The surface this nanobody covers is formed by two helical stretches and their neighbouring loops, where lysines and acidic side chains lie among alanines, threonines and other uncharged residues. It belongs to a stress-response A/B barrel domain-containing protein from Coleophoma.

The target's sequence: MADGKVIRVTMFKIPSKADQETILANYLTLSKTQLKDGKPYILSLEAGVAEDDPRSQGFTIVAKSVFKNMDDMKYYDTECAAHEKLKVGNKALGVEGLMTVFYSPSVVAGSA

The starting nanobody: EVQLVESGGGLVQAGGSLRLSCVASGINIDDLILAWYRQPPGNERDWVATISSSITEYADSVKGRFTVSRDNAKNTLYLQMNSLEPEDTATYYCWDVERDIWGQGTLVTVSS

Predicted complex (target, then binder):
Amino acid sequence: MADGKVIRVTMFKIPSKADQETILANYLTLSKTQLKDGKPYILSLEAGVAEDDPRSQGFTIVAKSVFKNMDDMKYYDTECAAHEKLKVGNKALGVEGLMTVFYSPSVVAGSA
Amino acid sequence: EVQLVESGGGLVQAGGSLRLSCVASGINIDDLILAWYRQPPGNERDWVATISSSITEYADSVKGRFTVSRDNAKNTLYLQMNSLEPEDTATYYCWDVERDIWGQGTLVTVSS
Repeated sequence: MADGKVIRVTMFKIPSKADQETILANYLTLSKTQLKDGKPYILSLEAGVAEDDPRSQGFTIVAKSVFKNMDDMKYYDTECAAHEKLKVGNKALGVEGLMTVFYSPSVVAGSA
Repeated sequence: EVQLVESGGGLVQAGGSLRLSCVASGINIDDLILAWYRQPPGNERDWVATISSSITEYADSVKGRFTVSRDNAKNTLYLQMNSLEPEDTATYYCWDVERDIWGQGTLVTVSS
């Protein structure tokens, strides 16, 4: 079913619009600087502002990243210099909470 | 305006040591993600090491022999190379990962 890919989703409770713009810019920097063994390794990275919806529970920013396998996701989590820089930058922002999940897709469908 | 300039290369016998410098101008290196690469004669550039504010990472071929560091007061990135082998012969480059800016390189020749 799955092709070994691991998907990571992180959602942030960031009420300040200015801080939302800053974290998106920080994700753009991450996209340009992510390296493992000197090479880009993240298959896909997308981040954006959550649309207004009462079910969102205060989450305002969503980032989605796709990795070739769990080893690359774990590298991103604890060893990636670009991700470390992102985490340090986030400490200056008004982050009221976050949630991170990662998974291997069991169901894959679509027309894209 | 932004420049990286490597120096410290030269001829050294196997088993010897050298320290390379990469002096930055036009930018402050304090929080940058920086890398060392090398290009052996007639070959592609190979990754050597990456440094961020708290993370260092090394290619397997240099682990335990090379150490990357920075001196923020001198705006300088260093590569300490110990136990040099003829296979370490290359032009060494420093790289600002985000801006995609390379230095001009410094040649290291390791004789047997």

Nothing here is measured; every structure and every effect on binding is a model's prediction. Residues are numbered sequentially along each chain, not by an antibody scheme, and each variant is made from, and compared with, the best design so far.

Would you say D31G pushes the binder's affinity up or down? Neither, by the prediction, and the starting design stays. The binder's CDR1 aspartate only grazes target K85, as does the glycine. Opposite charges can attract, but this marginal pairing seems to contribute little.

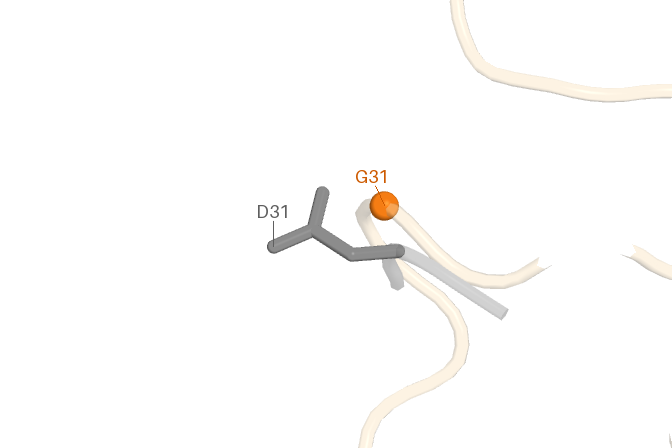
D31G, with the old side chain gray and the new one orange; target residues, blue in close-ups, are too distant to be drawn here. In every panel, a dashed line is a polar contact in that particular model; the description keeps to bonds found in a majority of the models.

What does D31R/S52N do to affinity for the target? It sharply lowers the predicted affinity. Beforehand, binder D31 brushes target K85 and S52, in CDR2, rests on target A81; afterwards, the nanobody cannot be placed reliably. Arginine may repel the lysine, or asparagine may fit poorly against the alanine, but their effects cannot be separated.

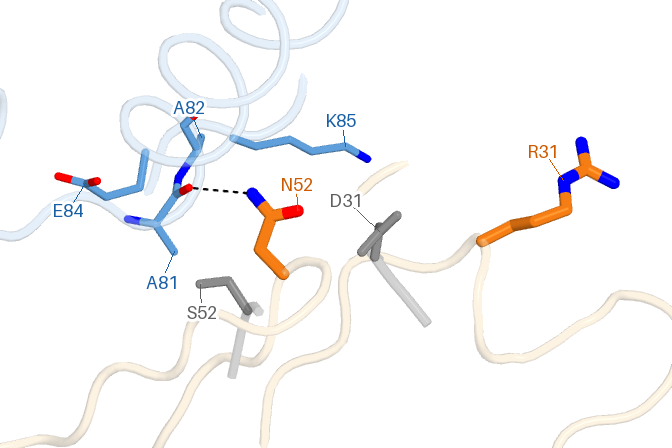
D31R/S52N with target A81, A82, E84 and K85.

Is binding enhanced by S53T/I55L? No, predicted binding is essentially unaltered, so neither CDR2 change is kept. Threonine just reaches target E84, where serine had no steady partner, and leucine keeps isoleucine's contacts with target E79 and E84 but loses A81. Elsewhere, gains such as a backbone hydrogen bond from binder S54 to target E84 may offset losses such as binder E98's hydrogen bond to target T29.

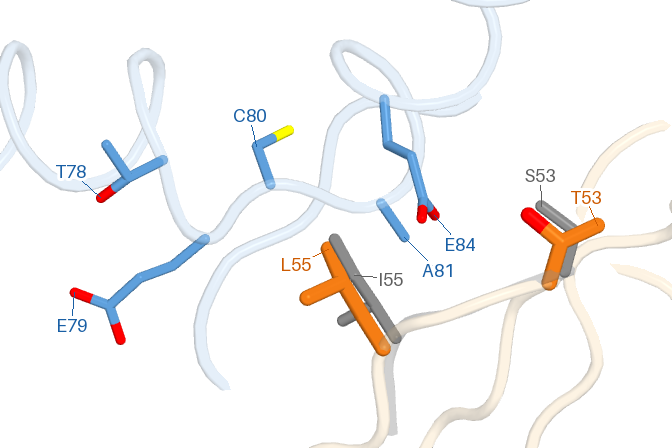
S53T/I55L with target E79, A81 and E84.

How would you rate S52Y: helps, hurts, or neutral? It helps predicted binding, giving a new best design so far. Serine meets only target A81, whereas tyrosine also lies against E84 and K85. A broad ring can cover the hydrocarbon stems of charged side chains, a plausible source of the gain. Binder E57 also acquires a hydrogen bond to the backbone of target D37, while binder I55 leaves target E79.

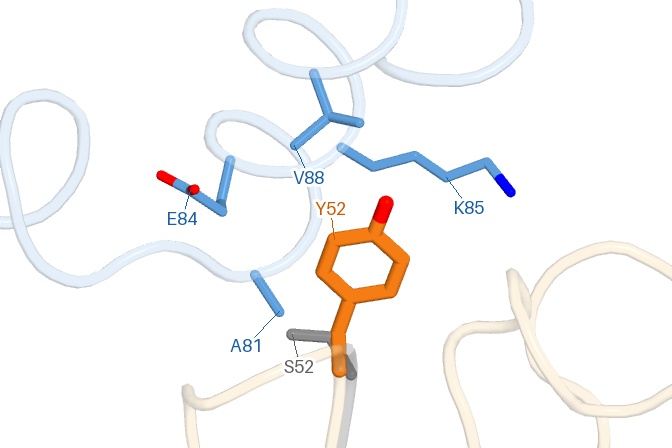
S52Y with target A81, E84, K85 and V88.

In your opinion, does E57F move affinity up or down? Far down, the model predicts. This CDR2 glutamate sits near the like charge of target D37, yet it hydrogen-bonds to that residue's backbone and to target Y75. Phenylalanine can make neither bond and settles against target E79 and A81, while binder Y52 and I55 lose touch with A81. The lost bonds and disturbed packing probably outweigh any relief from repulsion.

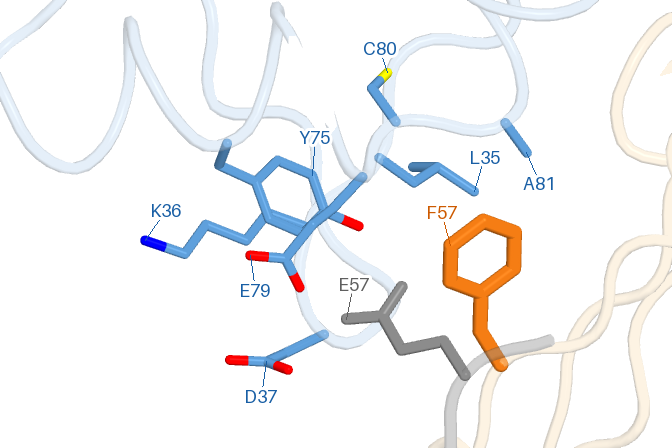
E57F with target D37, Y75, E79 and A81.

What happens to affinity with S53L/E98P? It is predicted to fall steeply, and no dependable bound arrangement emerges. Binder S53 has no steady contact to lose, but E98, in CDR3, lies against target T29 and T33 and forms a salt bridge with target K85. Proline removes that charge and constrains the backbone, making it a reasonable suspect, though it is not tested alone.

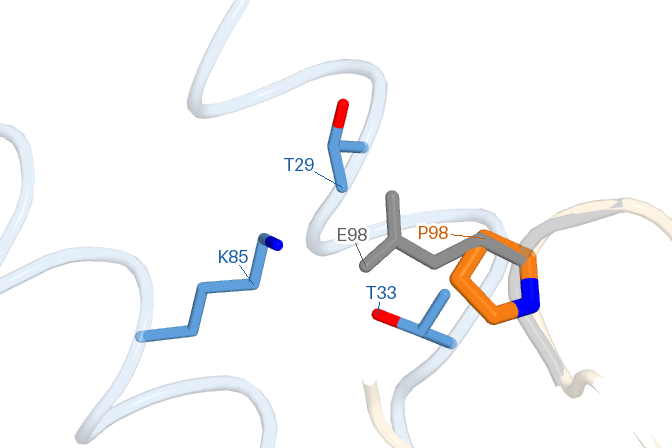
E98P, laid onto the earlier design's pose, with target T29, T33 and K85.

Does I33W/Y52F enhance binding? No, modelled binding is greatly diminished, and the nanobody's position becomes uncertain. Binder I33, in CDR1, nestles among target T33, A81, A82 and K85, spanning both helical stretches, and tryptophan may be too bulky there. Phenylalanine preserves the ring that lay on target A81, E84 and K85, but the missing hydroxyl could also matter.

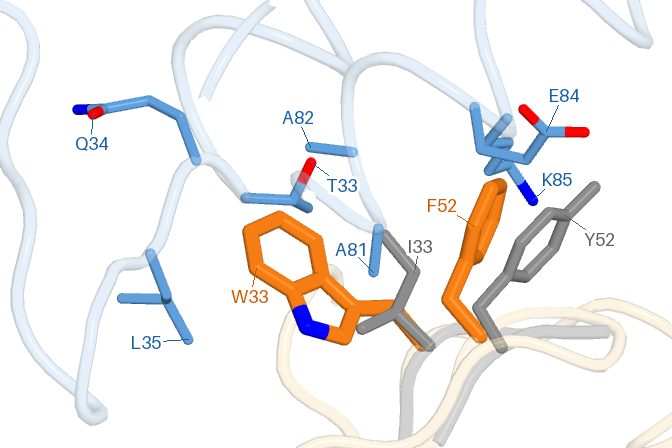
I33W/Y52F, superimposed on the earlier design's pose, with target T33, A81, A82, E84 and K85.

Is I33L/V97R helpful, harmful, or neutral? Very harmful to predicted binding, with no trustworthy placement to inspect. Binder V97, in CDR3, sits against target T33 and L35, and binder I33 shares that threonine. A long, charged arginine seems ill suited to this largely nonpolar spot, although leucine's different branching may contribute.

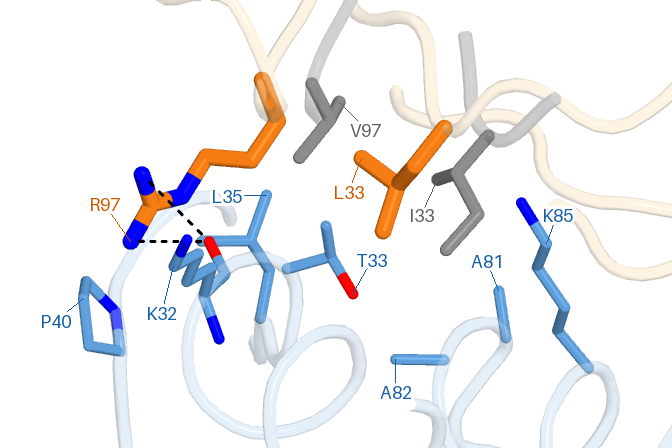
I33L/V97R with target T33, L35, A81, A82 and K85.

Which way do you expect Y52H/E57D to push affinity? Down, according to the model. Histidine retains tyrosine's contacts with target A81, E84 and K85, using a smaller, more polar ring. Aspartate still hydrogen-bonds to target Y75, but loses the packing against it and the bond to target D37's backbone. Keeping the like charge near D37 with less to compensate may explain the decline.

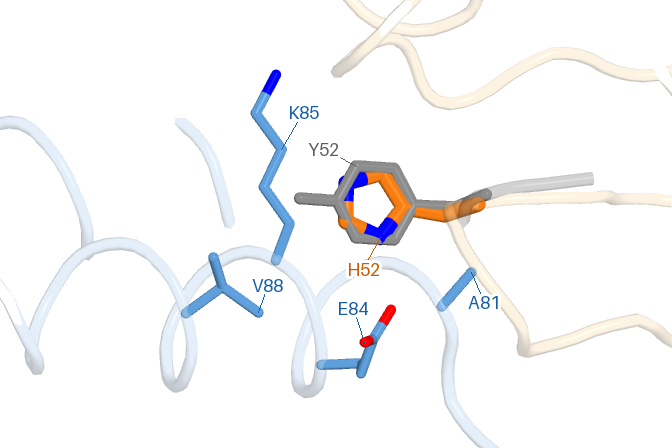
Y52H with target A81, E84, K85 and V88.

What does D31G/Y52G do to affinity? It raises the predicted affinity, and both changes enter the best design so far. Binder position 31 keeps the backbone hydrogen bond it now has to target K85, while G52 only skims target A81 and E84. However, binder S53 and S54 gain backbone hydrogen bonds to target E84, and the S54 side chain bonds to it too, although binder E98 loses its salt bridge. Glycine may let CDR2 settle closer, trading ring packing for hydrogen bonds. D31G alone was neutral earlier, which points toward position 52 without proving it in this setting.

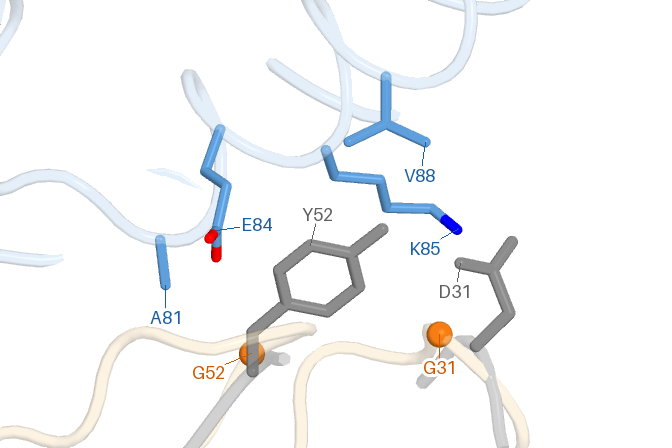
D31G/Y52G with target A81, E84, K85 and V88.

Is binding enhanced by G52P/S53Y? No, it is predicted to be much diminished, and the model finds no convincing complex. Binder G52 lies lightly on target A81 and E84, beside the backbone bond from binder S53 to E84. Rigid proline could disallow that loop shape, and tyrosine adds bulk next door.

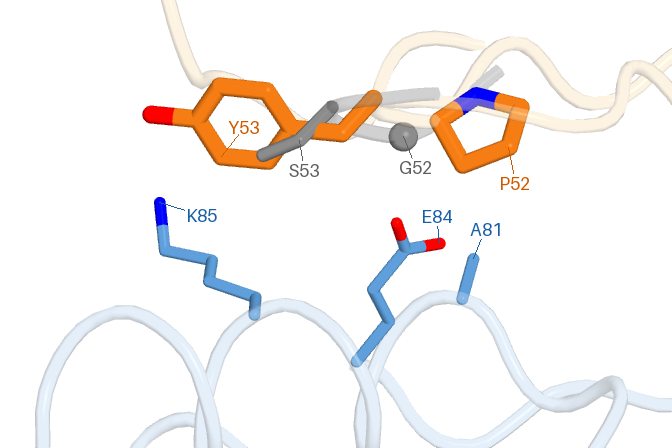
G52P/S53Y with target A81, E84 and K85.

What is your verdict on G52K/S53M: helps, hurts, or neutral? It hurts predicted binding badly, leaving the new contacts unknown. Long side chains replace small ones where CDR2 approaches target A81 and E84. Lysine might pair with that glutamate, but crowding, or repulsion from target K85, could prevail.

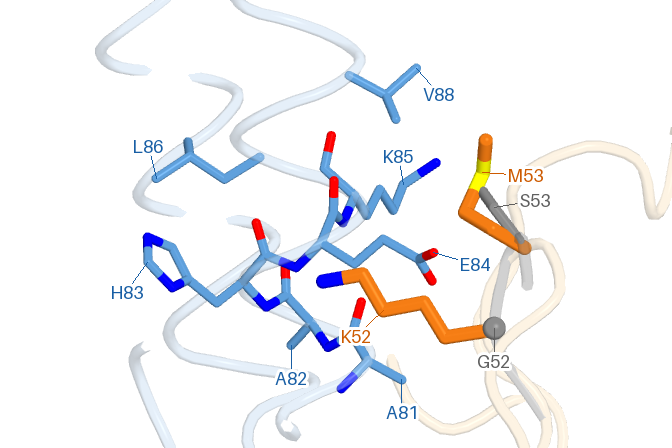
G52K/S53M, laid onto the earlier design's pose, with target A81, E84, K85 and V88.

Do you think S53A sends affinity up or down? Neither, it seems from the prediction, so serine stays. Alanine makes the same backbone hydrogen bond to target E84. Because that bond uses the binder's main chain, the serine hydroxyl appears dispensable.

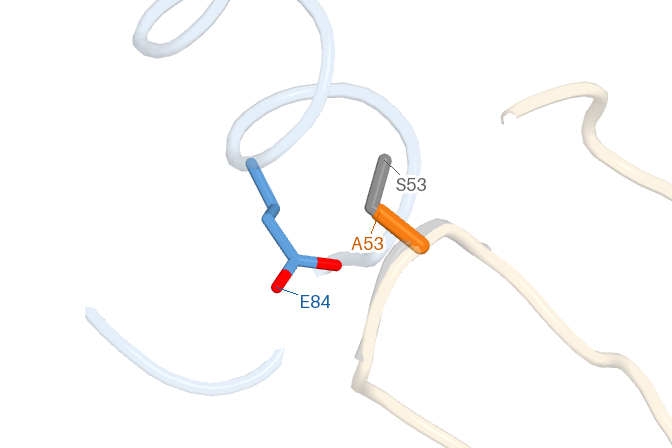
S53A with target E84.

How does I33W/W95K affect affinity? It lowers the computed affinity greatly, and the binding geometry is unresolved. Tryptophan again replaces the isoleucine fitted among target T33, A81, A82 and K85, while lysine replaces a CDR3 tryptophan that brushes target L35. Both variants carrying I33W fare poorly, suggesting a size limit, but swapping an aromatic ring for a charge could itself unsettle CDR3.

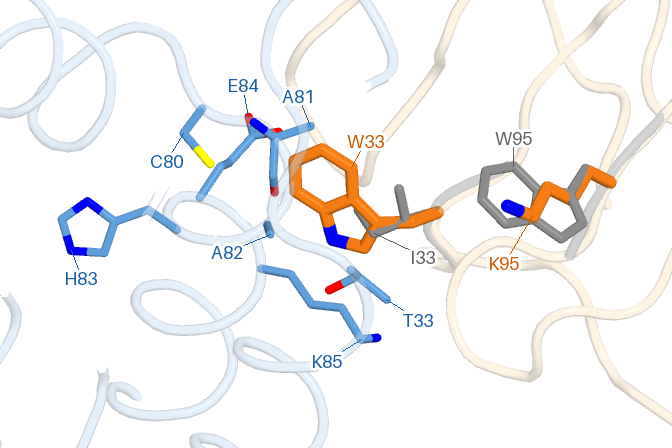
I33W/W95K, superimposed on the earlier design's pose, with target T33, A81, A82 and K85.

Does S53L/E57H enhance binding? Yes, predicted binding is enhanced, and this becomes the best design so far. In place of serine's backbone bond, leucine lies across target E84, K85 and V88, whose hydrocarbon portions suit it. Histidine gives up glutamate's bonds to target D37 and Y75, but removes the like-charge pairing and hydrogen-bonds to the backbone of target E79. Binder I33 loses target A82. Either change could supply the gain, and leucine's acceptance here casts more suspicion on proline in S53L/E98P.

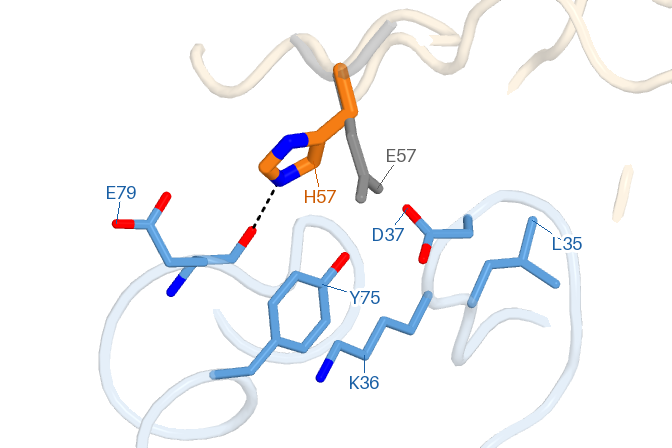
E57H with target D37, Y75 and E79.

Would you call L32T/I33L helpful, harmful, or neutral? Harmful, in the prediction. Binder position 32 grazes target K85 either way, while leucine at 33 keeps target T33 and A81 but exchanges K85 for A82. Binder E98 regains its salt bridge to target K85, yet loses target K32 and T29, hydrogen bond included. Reshaping CDR1 thus seems to loosen CDR3's hold on the helix bearing T29.

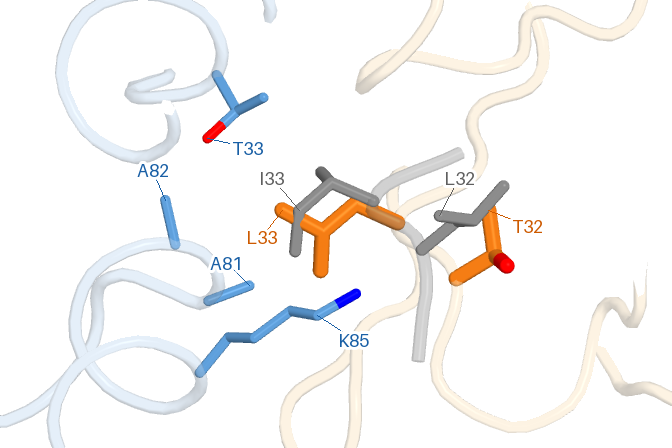
L32T/I33L with target T33, A81, A82 and K85.

Where would you expect G52S/V97I to take affinity, up or down? A long way down, as modelled. Isoleucine keeps valine's contacts with target T33 and L35, and serine rests on target A81 and hydrogen-bonds to E84. Binder E98's salt bridge returns as well. But binder L53, despite gaining a backbone bond, stops lying against target E84 and K85, and binder I33 shifts from target T33 to A82. The added polar bonds apparently cannot repay the lost packing, whichever change is responsible.

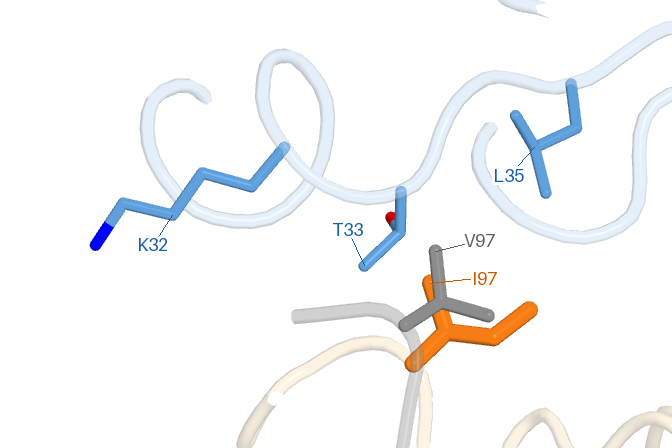
V97I with target K32, T33 and L35.

What does G31M/T50P do to affinity? It lowers the predicted affinity severely. Methionine preserves the backbone bond to target K85, while proline loses threonine's faint contact with target L35, which hardly explains so large a drop. Proline may distort the start of CDR2: binder I33, I55 and E98 lose target T33, A81 and K32 respectively, even as E98's salt bridge and binder L53's backbone bond reappear.

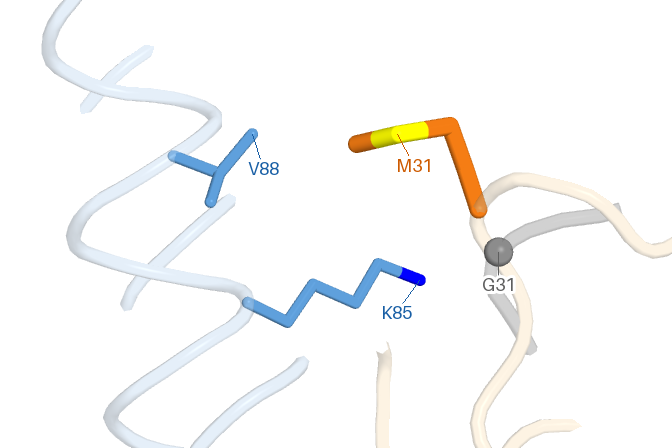
G31M with target K85 and V88.

The best design overall is D31G/S52G/S53L/E57H relative to the start. It is predicted to bind far better than the starting nanobody, and its interface is modelled with confidence.

Its sequence: EVQLVESGGGLVQAGGSLRLSCVASGINIDGLILAWYRQPPGNERDWVATIGLSITHYADSVKGRFTVSRDNAKNTLYLQMNSLEPEDTATYYCWDVERDIWGQGTLVTVSS

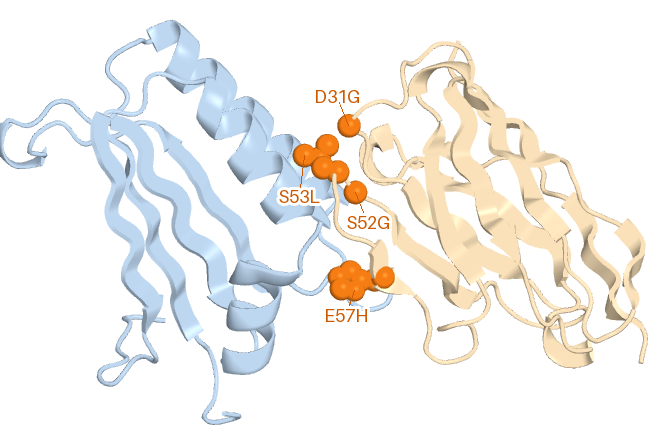
The whole final complex, with the target pale blue, the binder pale orange and the side chains that differ from the start as orange spheres.

So what does this target want from a binder? The predictions favor a CDR2 fitted closely around target E84, with hydrogen bonds from binder S54 and the I55 backbone, and nonpolar side chains at 53 and 55 covering the helix. At binder position 52, tyrosine improves on serine, and glycine, accompanied by G31, does better still. At 57 they favor a side chain able to hydrogen-bond, with histidine avoiding a negative charge beside target D37.

Compact, branched binder residues I33 and V97 meet the target around T33, binder E98 holds target T29, K32 and T33, and framework Y37 and W47, never varied, engage the target loop at D37 and G38. The predictions discourage phenylalanine at binder position 57 and, on evidence from paired changes only, replacing I33, placing proline at 50, 52 or 98, or adding positive charge at 31, 52, 95 or 97. They favor preserving the fit across both helical stretches over gaining a salt bridge to target K85 at its expense.